Client: A lone tryptophan sits in one strand of the site on my target, a virion structural protein.

The target sequence is: MADMIDDTAIQTTWVSAHDAAGITGGNALVIQNKGAYPVLAMIRNEQPAAGTVSGFRIRPNEVWSSELGDTVWLRAEGGTSYMSIQG

The starting minibinder is: GSVTFRVEFPEPLSKAEVIAMMRVAARINRALYNRGIDYRVTEMDDTRGRFIFSGFERSERRSIRDLVEETAREALADEPRLLEGMRITVEVH

Predicted structure:
């Protein structure tokens, strides 16, 4: 396995960033959107409702980060995007 | 007139150092977003800790430079090698 985690596909339904990348829950993350579609990021304890379109919009090429203890949820808009998720 | 900021580290980086530089980029993105400043990330090389922010107005040059430098310094407080070796350059077009 590479020292850095390979890109993670993020689809249009909410998923835990930690689970999707295989990273220990609660670790602080850095995330870069390497795909063509925006990805919404929300920090909250429970999975957002399926229709939720709130959160920070991580545009293509943008980088976003979380803090230690954060539970991070991701969902792409318009199509599957690919994220570098490290932590 | 537009202005481009380049943040880069010209030497090889460890995995931990690459992640730290990604965090610098994330904080700069957030700081720009929080101030309502329109910009584009036009290059991001996470293996070399290089990022390019472009599309700023000339009148914003000084305030953006100060923001980028202050944000980077704070984000790299625990990374002296990165803080000392990181280069921030400004190009006006």
């Amino acid at each position: 396995m590479a020292d850095m985690i390979d890109d993670t596909a993020i689809q249009t339904t909410w998923v835990s960033a930690h689970d999707a990348a295989g990273i220990t829950g609660g670790n602080a993350l850095v995330i870069q959107n390497k795909g063509a579609y925006p990805v919404l990021a929300m920090i909250r304890n429970e999975q957002p409702a399926a229709g939720t379109v709130s959160g920070f919009r991580i545009r293509p090429n943008e980088v976003w980060s979380s803090e230690l203890g954060d539970t991070v949820w991701l969902r792409a808009e318009g199509g599957t995007s690919y994220m570098s998720i490290q932590g | 007139g537009s202005v481009t900021f380049r943040v880069e580290f010209p030497e090889p980086l460890s995995k931990a150092e690459v992640i730290a530089m990604m965090r610098v980029a994330a904080r700069i993105n957030r700081a720009l977003y929080n101030r309502g400043i329109d910009y584009r990330v036009t290059e991001m090389d996470d293996t070399r800790g290089r990022f390019i922010f472009s599309g700023f107005e000339r009148s914003e040059r000084r305030s953006i430079r100060d923001l980028v430098e202050e944000t980077a310094r704070e984000a790299l407080a625990d990374e002296p090698r990165l803080l000392e070796g990181m280069r921030i350059t400004v190009e006006v077009h």

How do they meet?

Consultant: The binder's first helix lies across target Val30, Val63 and that tryptophan, Trp64, reaching target Met4 at one end and Phe56 at the other. Its second strand touches target Gln32, Asn61 and Val63. All structures and binding effects here are computed, and only experiments could confirm them. Each candidate edits the best binder so far, the template.

Client: How does K15Y affect binding?

Consultant: Favourably: predicted binding improves. Binder Lys15, early in the first helix, rests against target Asp3 and Met4. Tyrosine keeps those contacts, adds packing against target Gln86, and hydrogen-bonds to Gln86 and the Gly87 backbone. A ring tipped with a hydroxyl seems well suited to bridging the two ends of the target chain. This becomes the template.

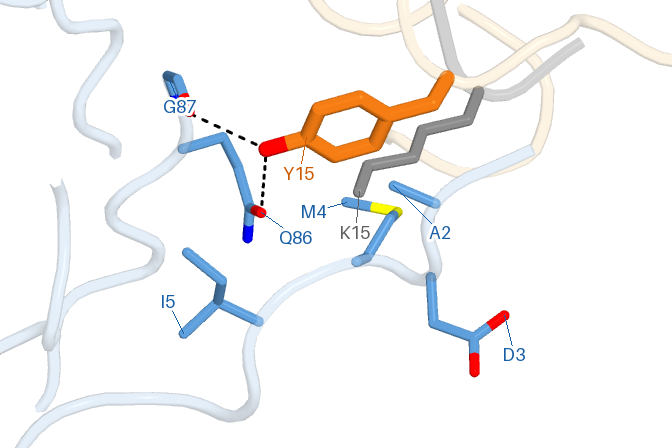
K15Y is shown with the old side chain in gray, the new one in orange, and target residues including Asp3, Met4, Gln86 and Gly87 in blue. The close-ups each come from a single predicted structure, whose polar contacts are dashed; the discussion ignores those that don't recur across predictions.

Client: Would I19M make the binder better?

Consultant: Probably not; predicted binding is far worse. Binder Ile19, a helical turn further along, sits against target Val30 and Gln86. With methionine, the binder has no reliable placement, so I can only infer that a compact, branched side chain fits better than a long, flexible one. Ile19 stays.

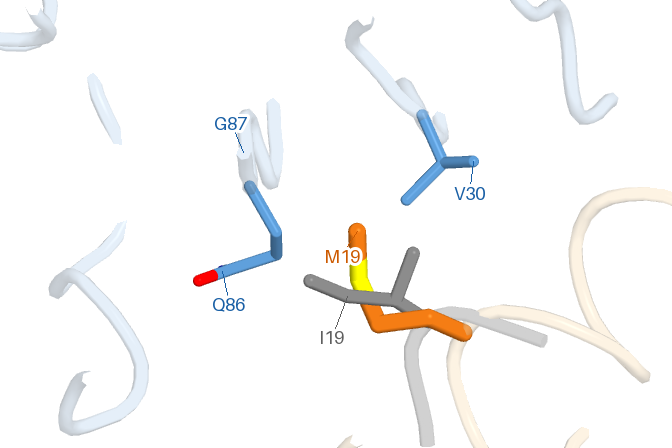
I19M is shown with target Val30, Gln86 and Gly87.

Client: True or false: Y15F with A25L would favour binding.

Consultant: False; the pair is predicted to disfavour it strongly, and no dependable complex emerges. Phenylalanine lacks the hydroxyl that binder Tyr15 offers target Gln86 and Gly87, while leucine adds bulk where binder Ala25 meets target Val63. Either could be responsible, and neither is kept.

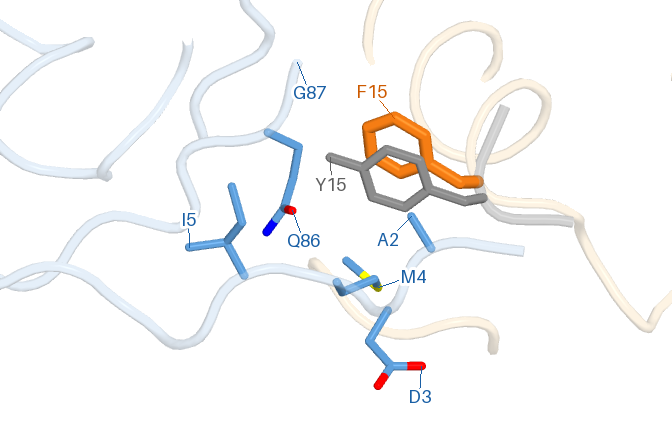
Y15F, laid onto the earlier design's pose, is shown with target Asp3, Met4, Gln86 and Gly87.

Client: Is binding lower or higher after Y15K and V90E?

Consultant: Lower, by prediction. The restored lysine touches target Ala2, Asp3 and Met4 and hydrogen-bonds to the Asp3 backbone, but gives up tyrosine's bonds to Gln86 and Gly87. That is the likelier cause, since binder position 90, in the fourth strand, has no lasting target contact either way, though it could affect the fold. The template stands.

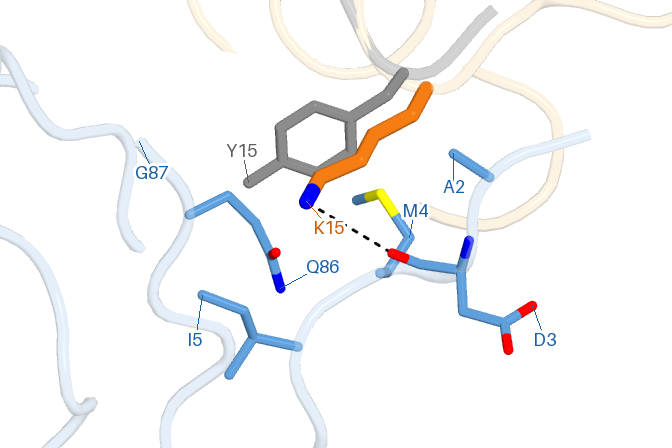
Y15K is shown with target Ala2, Asp3, Met4, Gln86 and Gly87.

Client: What is the effect of Y15E with T89V?

Consultant: Very unfavourable: modelled binding suffers badly, and the binder's position becomes uncertain. Glutamate removes the tyrosine ring and could be repelled by target Asp3. Binder Thr89, in the fourth strand, has no regular target contact to lose, but its share cannot be separated. Both edits are dropped.

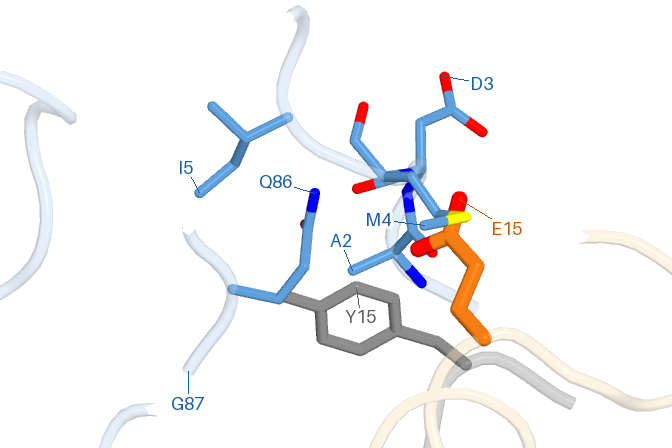
Y15E, laid onto the earlier design's pose, is shown with target Asp3, Met4, Gln86 and Gly87.

Client: Would A25I alone improve the binder?

Consultant: Probably not; it looks far worse in the prediction. Binder Ala25 faces target Val63 from the middle of the helix, and isoleucine leaves no trustworthy arrangement. Together with the earlier leucine candidate, this suggests room for only a small side chain. Ala25 stays.

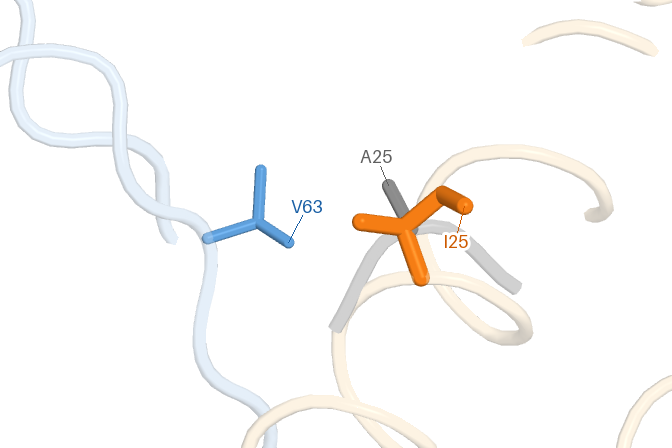
A25I is shown with target Val63.

Client: True or false: Y15R would favour binding over the template.

Consultant: False; it is expected to weaken binding. Arginine lies against target Ala2 and Asp3 and hydrogen-bonds to the Asp3 backbone, but loses tyrosine's contacts with Met4, Gln86 and Gly87. A positive charge beside the aspartate apparently cannot replace them, so the binder keeps Tyr15.

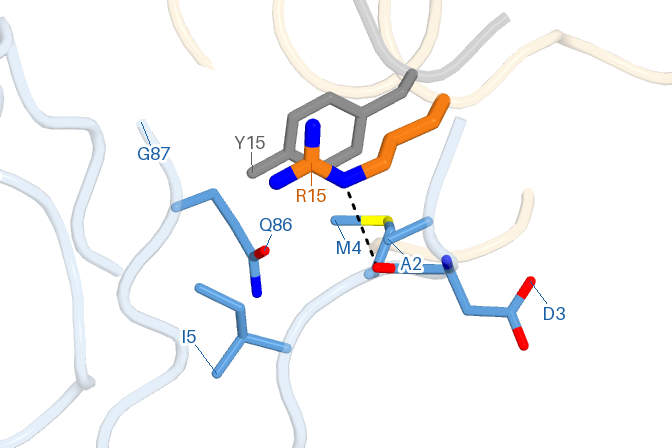
Y15R is shown with target Ala2, Asp3, Met4, Gln86 and Gly87.

Client: Does binding go down or up with E8D and M44F?

Consultant: Far up, in the prediction. Binder Phe44, in the second strand, covers target Gln32 and Val63 as methionine does, and its rigid ring may fill that patch better. Binder position 8, in the first strand, has no steady partner on the target before or after, so phenylalanine is the plausible contributor, though it is not tested alone. Elsewhere, binder Ile19 trades target Gln86 for Gly87, binder Ala26 gains target Ser65, and binder Asp46 loses a hydrogen bond to target Ser84. Both edits enter the template.

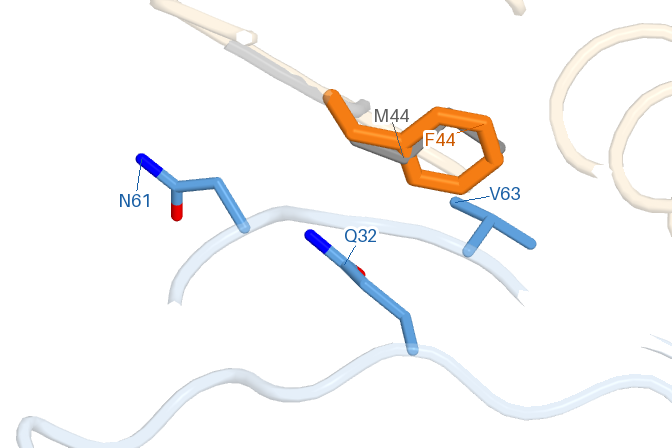
M44F is shown with target Gln32, Asn61 and Val63.

Client: How would you characterise Y15D with V41Q?

Consultant: Unfavourable: predicted binding falls sharply. Binder Asp15 hydrogen-bonds to the backbone of target Met4, but loses Gln86 and Gly87 and brings its negative charge near target Asp3. In the second strand, binder Val41 nestles against target Asn61 and Glu62, with its backbone bonded to Asn61, whereas glutamine holds no lasting contact. The helix contacts shift too. Both edits plausibly cost something, and neither is kept.

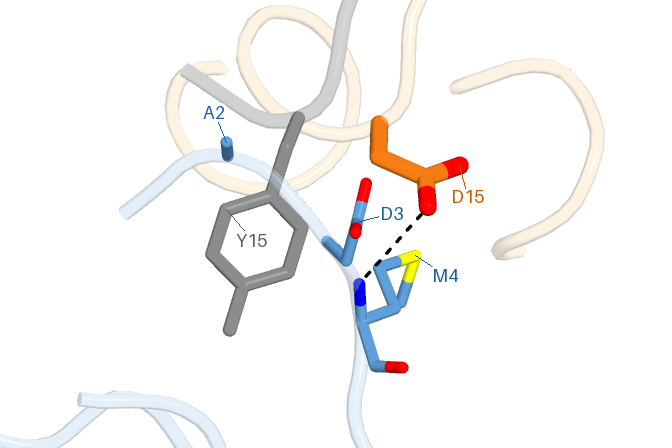
Y15D is shown with target Ala2, Asp3 and Met4, with the old binder laid onto the new pose.

Client: Would Y33E with F53Y make a better binder?

Consultant: Probably not; computed binding is worse. Binder Tyr33, late in the first helix, leans on target Phe56. Glutamate gives up that aromatic contact and sits near the like charge of target Glu62, while binder Arg23 loses its salt bridge to target Glu67. Binder position 53, in the third strand, makes no consistent target contact in either form. The template is unchanged.

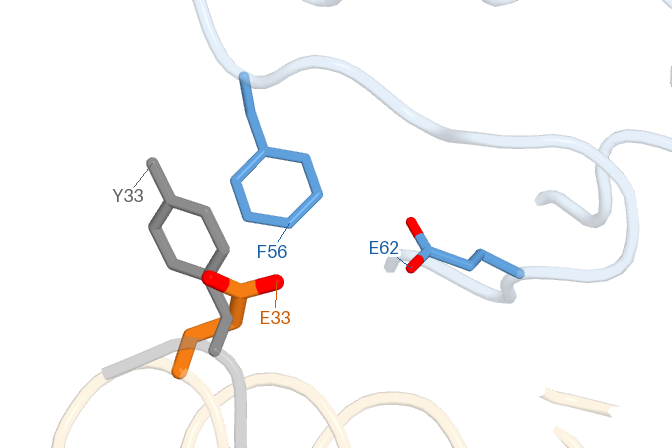
Y33E is shown with target Phe56 and Glu62.

Client: True or false: Y33E would favour binding when paired with T71S.

Consultant: False; predicted binding is again worse. Binder Glu33 loses target Phe56 and approaches Glu62, while binder position 71, in the second helix, has no stable target contact before or after. The shared edit is the natural suspect, and this pair is also set aside.

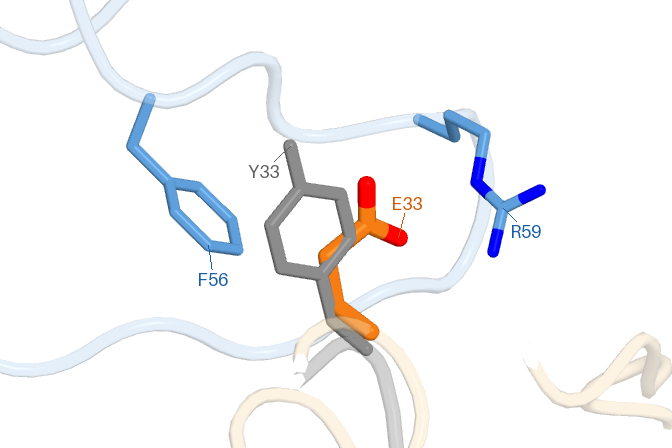
Y33E is shown with target Phe56 and Arg59.

Client: Is binding lower or higher after M22Y and A26S?

Consultant: Much lower, as modelled, with no convincing bound arrangement. Both positions lie at the centre of the helix face: binder Met22 touches target Val30, Ile31, Val63 and Gln86, and binder Ala26 touches target Val63, Trp64 and Ser65. Tyrosine may be too bulky, or serine too polar, for this close packing. Neither is carried forward.

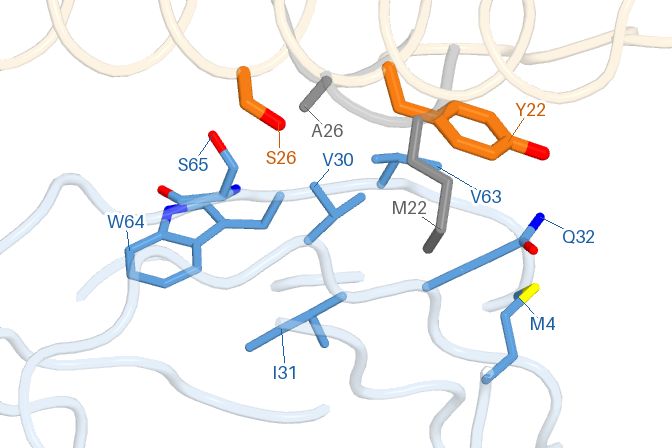
M22Y and A26S are shown with target Val30, Ile31, Val63, Trp64 and Ser65.

Client: What does M22Y do alongside E57S?

Consultant: It is very unfavourable: expected binding drops steeply, and again the binder cannot be placed with confidence. Binder Glu57 is a loop residue without a regular target contact, so suspicion falls on the tyrosine. Flexible methionine probably moulds to the surface around target Val30 and Val63 in a way the ring cannot. The template stays.

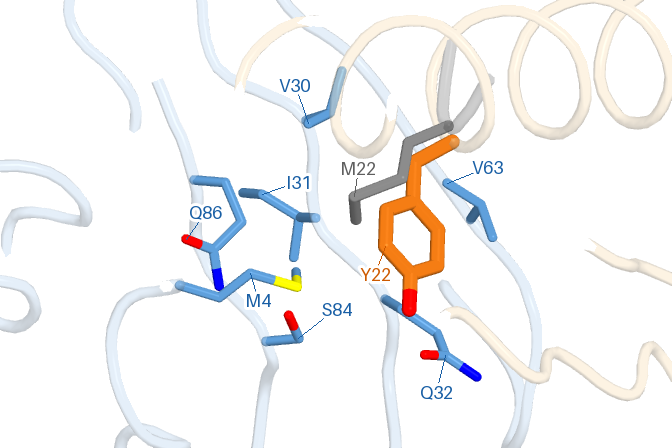
M22Y, laid onto the earlier design's pose, is shown with target Val30, Ile31, Val63 and Gln86.

Client: Would Y33E by itself make the binder better?

Consultant: Probably not; the prediction is far worse. Here binder Glu33 still touches target Phe56, though presumably less effectively than an aromatic ring, and binder Val41 loses its backbone hydrogen bond to target Asn61. This isolates the edit as harmful in the predictions, but the contacts do not explain why it costs more alone than in the pairs. The binder keeps Tyr33.

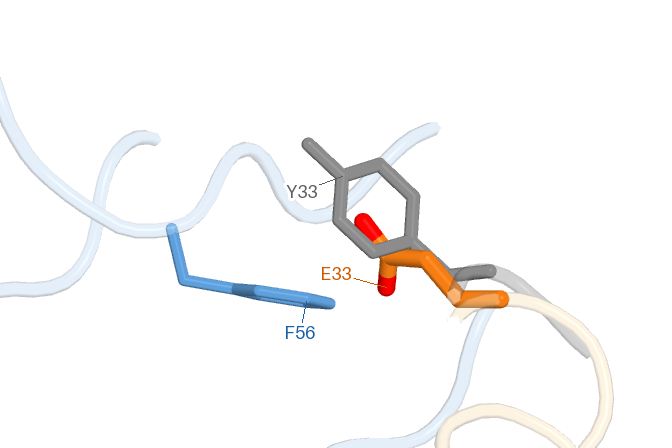
Y33E is shown with target Phe56.

Client: True or false: I19S with T47L would favour binding.

Consultant: False; predicted binding is much weaker, and the docking is unresolved. In the template, binder Ile19 meets target Val30 and Gly87, while binder Thr47, in a loop, only grazes target Met1. Small, polar serine probably sacrifices nonpolar packing, although leucine may contribute. Both are discarded.

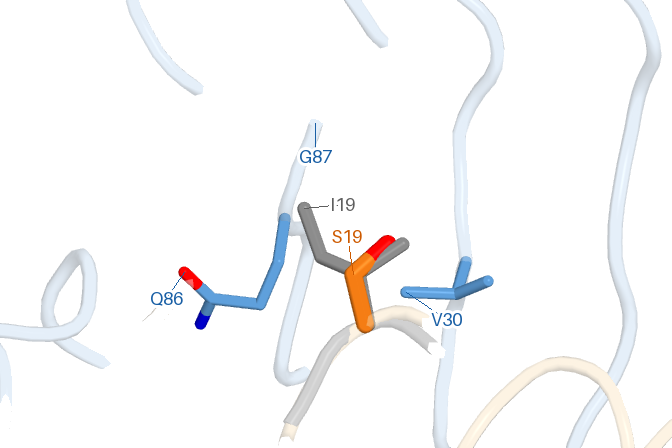
I19S, laid onto the earlier design's pose, is shown with target Val30, Gln86 and Gly87.

Client: Is binding lower or higher with P12R and D46P?

Consultant: Much higher, by prediction. Both are binder loop positions: 12 brushes target Met1 and 46 rests on target Met4, before and after. Binder Ile19 shifts from target Gly87 back to Gln86, and binder Tyr15 loses target Met4. These contacts do not explain the gain. Proline might stiffen its loop, and the extra net positive charge might suit this acidic target, but neither edit can be credited alone. Both join the template.

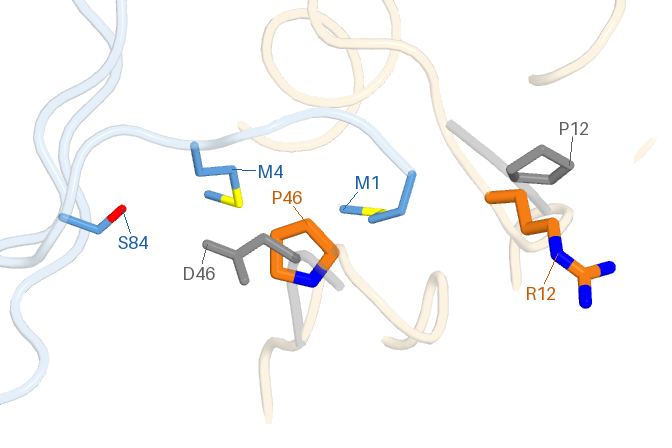
D46P and P12R are shown with target Met1, Met4 and Ser84.

Client: How does Y33E affect binding on this template?

Consultant: Unfavourably: computed binding suffers greatly. Binder Glu33 forms a salt bridge with target Arg59, but loses Phe56 and lies near the negative Glu62, which binder Asn29 no longer packs against. The new charge pair apparently cannot make up for this, so the tyrosine stays.

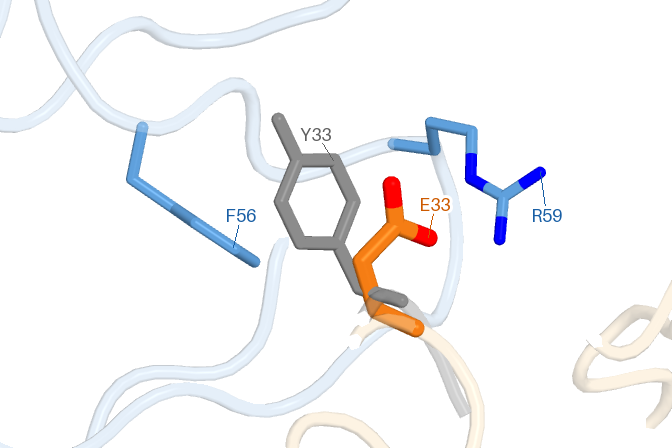
Y33E is shown with target Phe56 and Arg59.

Client: Which design is best overall?

Consultant: The one carrying E8D, P12R, K15Y, M44F and D46P. It is predicted to bind far better than the start, with a confidently modelled interface.

Its sequence is: GSVTFRVDFPERLSYAEVIAMMRVAARINRALYNRGIDYRVTEFDPTRGRFIFSGFERSERRSIRDLVEETAREALADEPRLLEGMRITVEVH

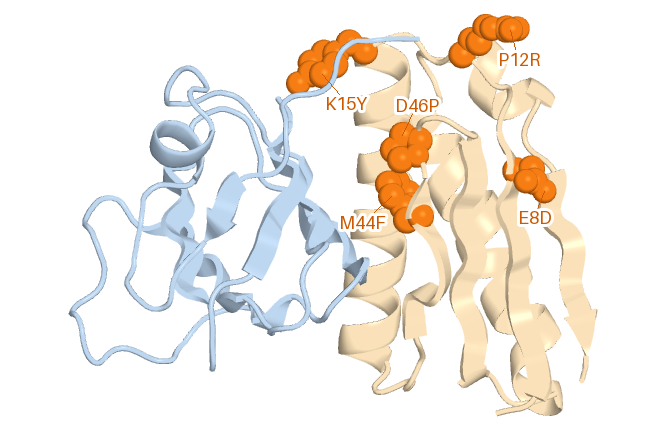
The whole final complex is shown with the target in pale blue, the binder in pale orange, and side chains that differ from the start as orange spheres.

Client: So what does this target want from a binder?

Consultant: The predictions favour a closely fitting, largely nonpolar helix face with a tyrosine at each end: binder Tyr15 hydrogen-bonding to target Gln86 and Gly87, and binder Tyr33 against target Phe56. Between them, they favour the binder's branched Ile19, flexible Met22, and small Ala25 and Ala26 over the target's Val30, Val63 and Trp64 surface.

Beside the helix, the best design has binder Val41 along target Asn61, binder Phe44 over target Gln32 and Val63, and binder Pro46 on target Met4, though the evidence for these, as for positions 22 and 26, comes from paired edits. At the edges, binder Arg23 and Asp38 form salt bridges with target Glu67 and Arg59, respectively.

The predictions argue against acidic side chains at binder positions 15 and 33, near target Asp3 and Glu62, against extra bulk at binder positions 22 and 25, and against replacing the binder's Ile19 with something longer or more polar.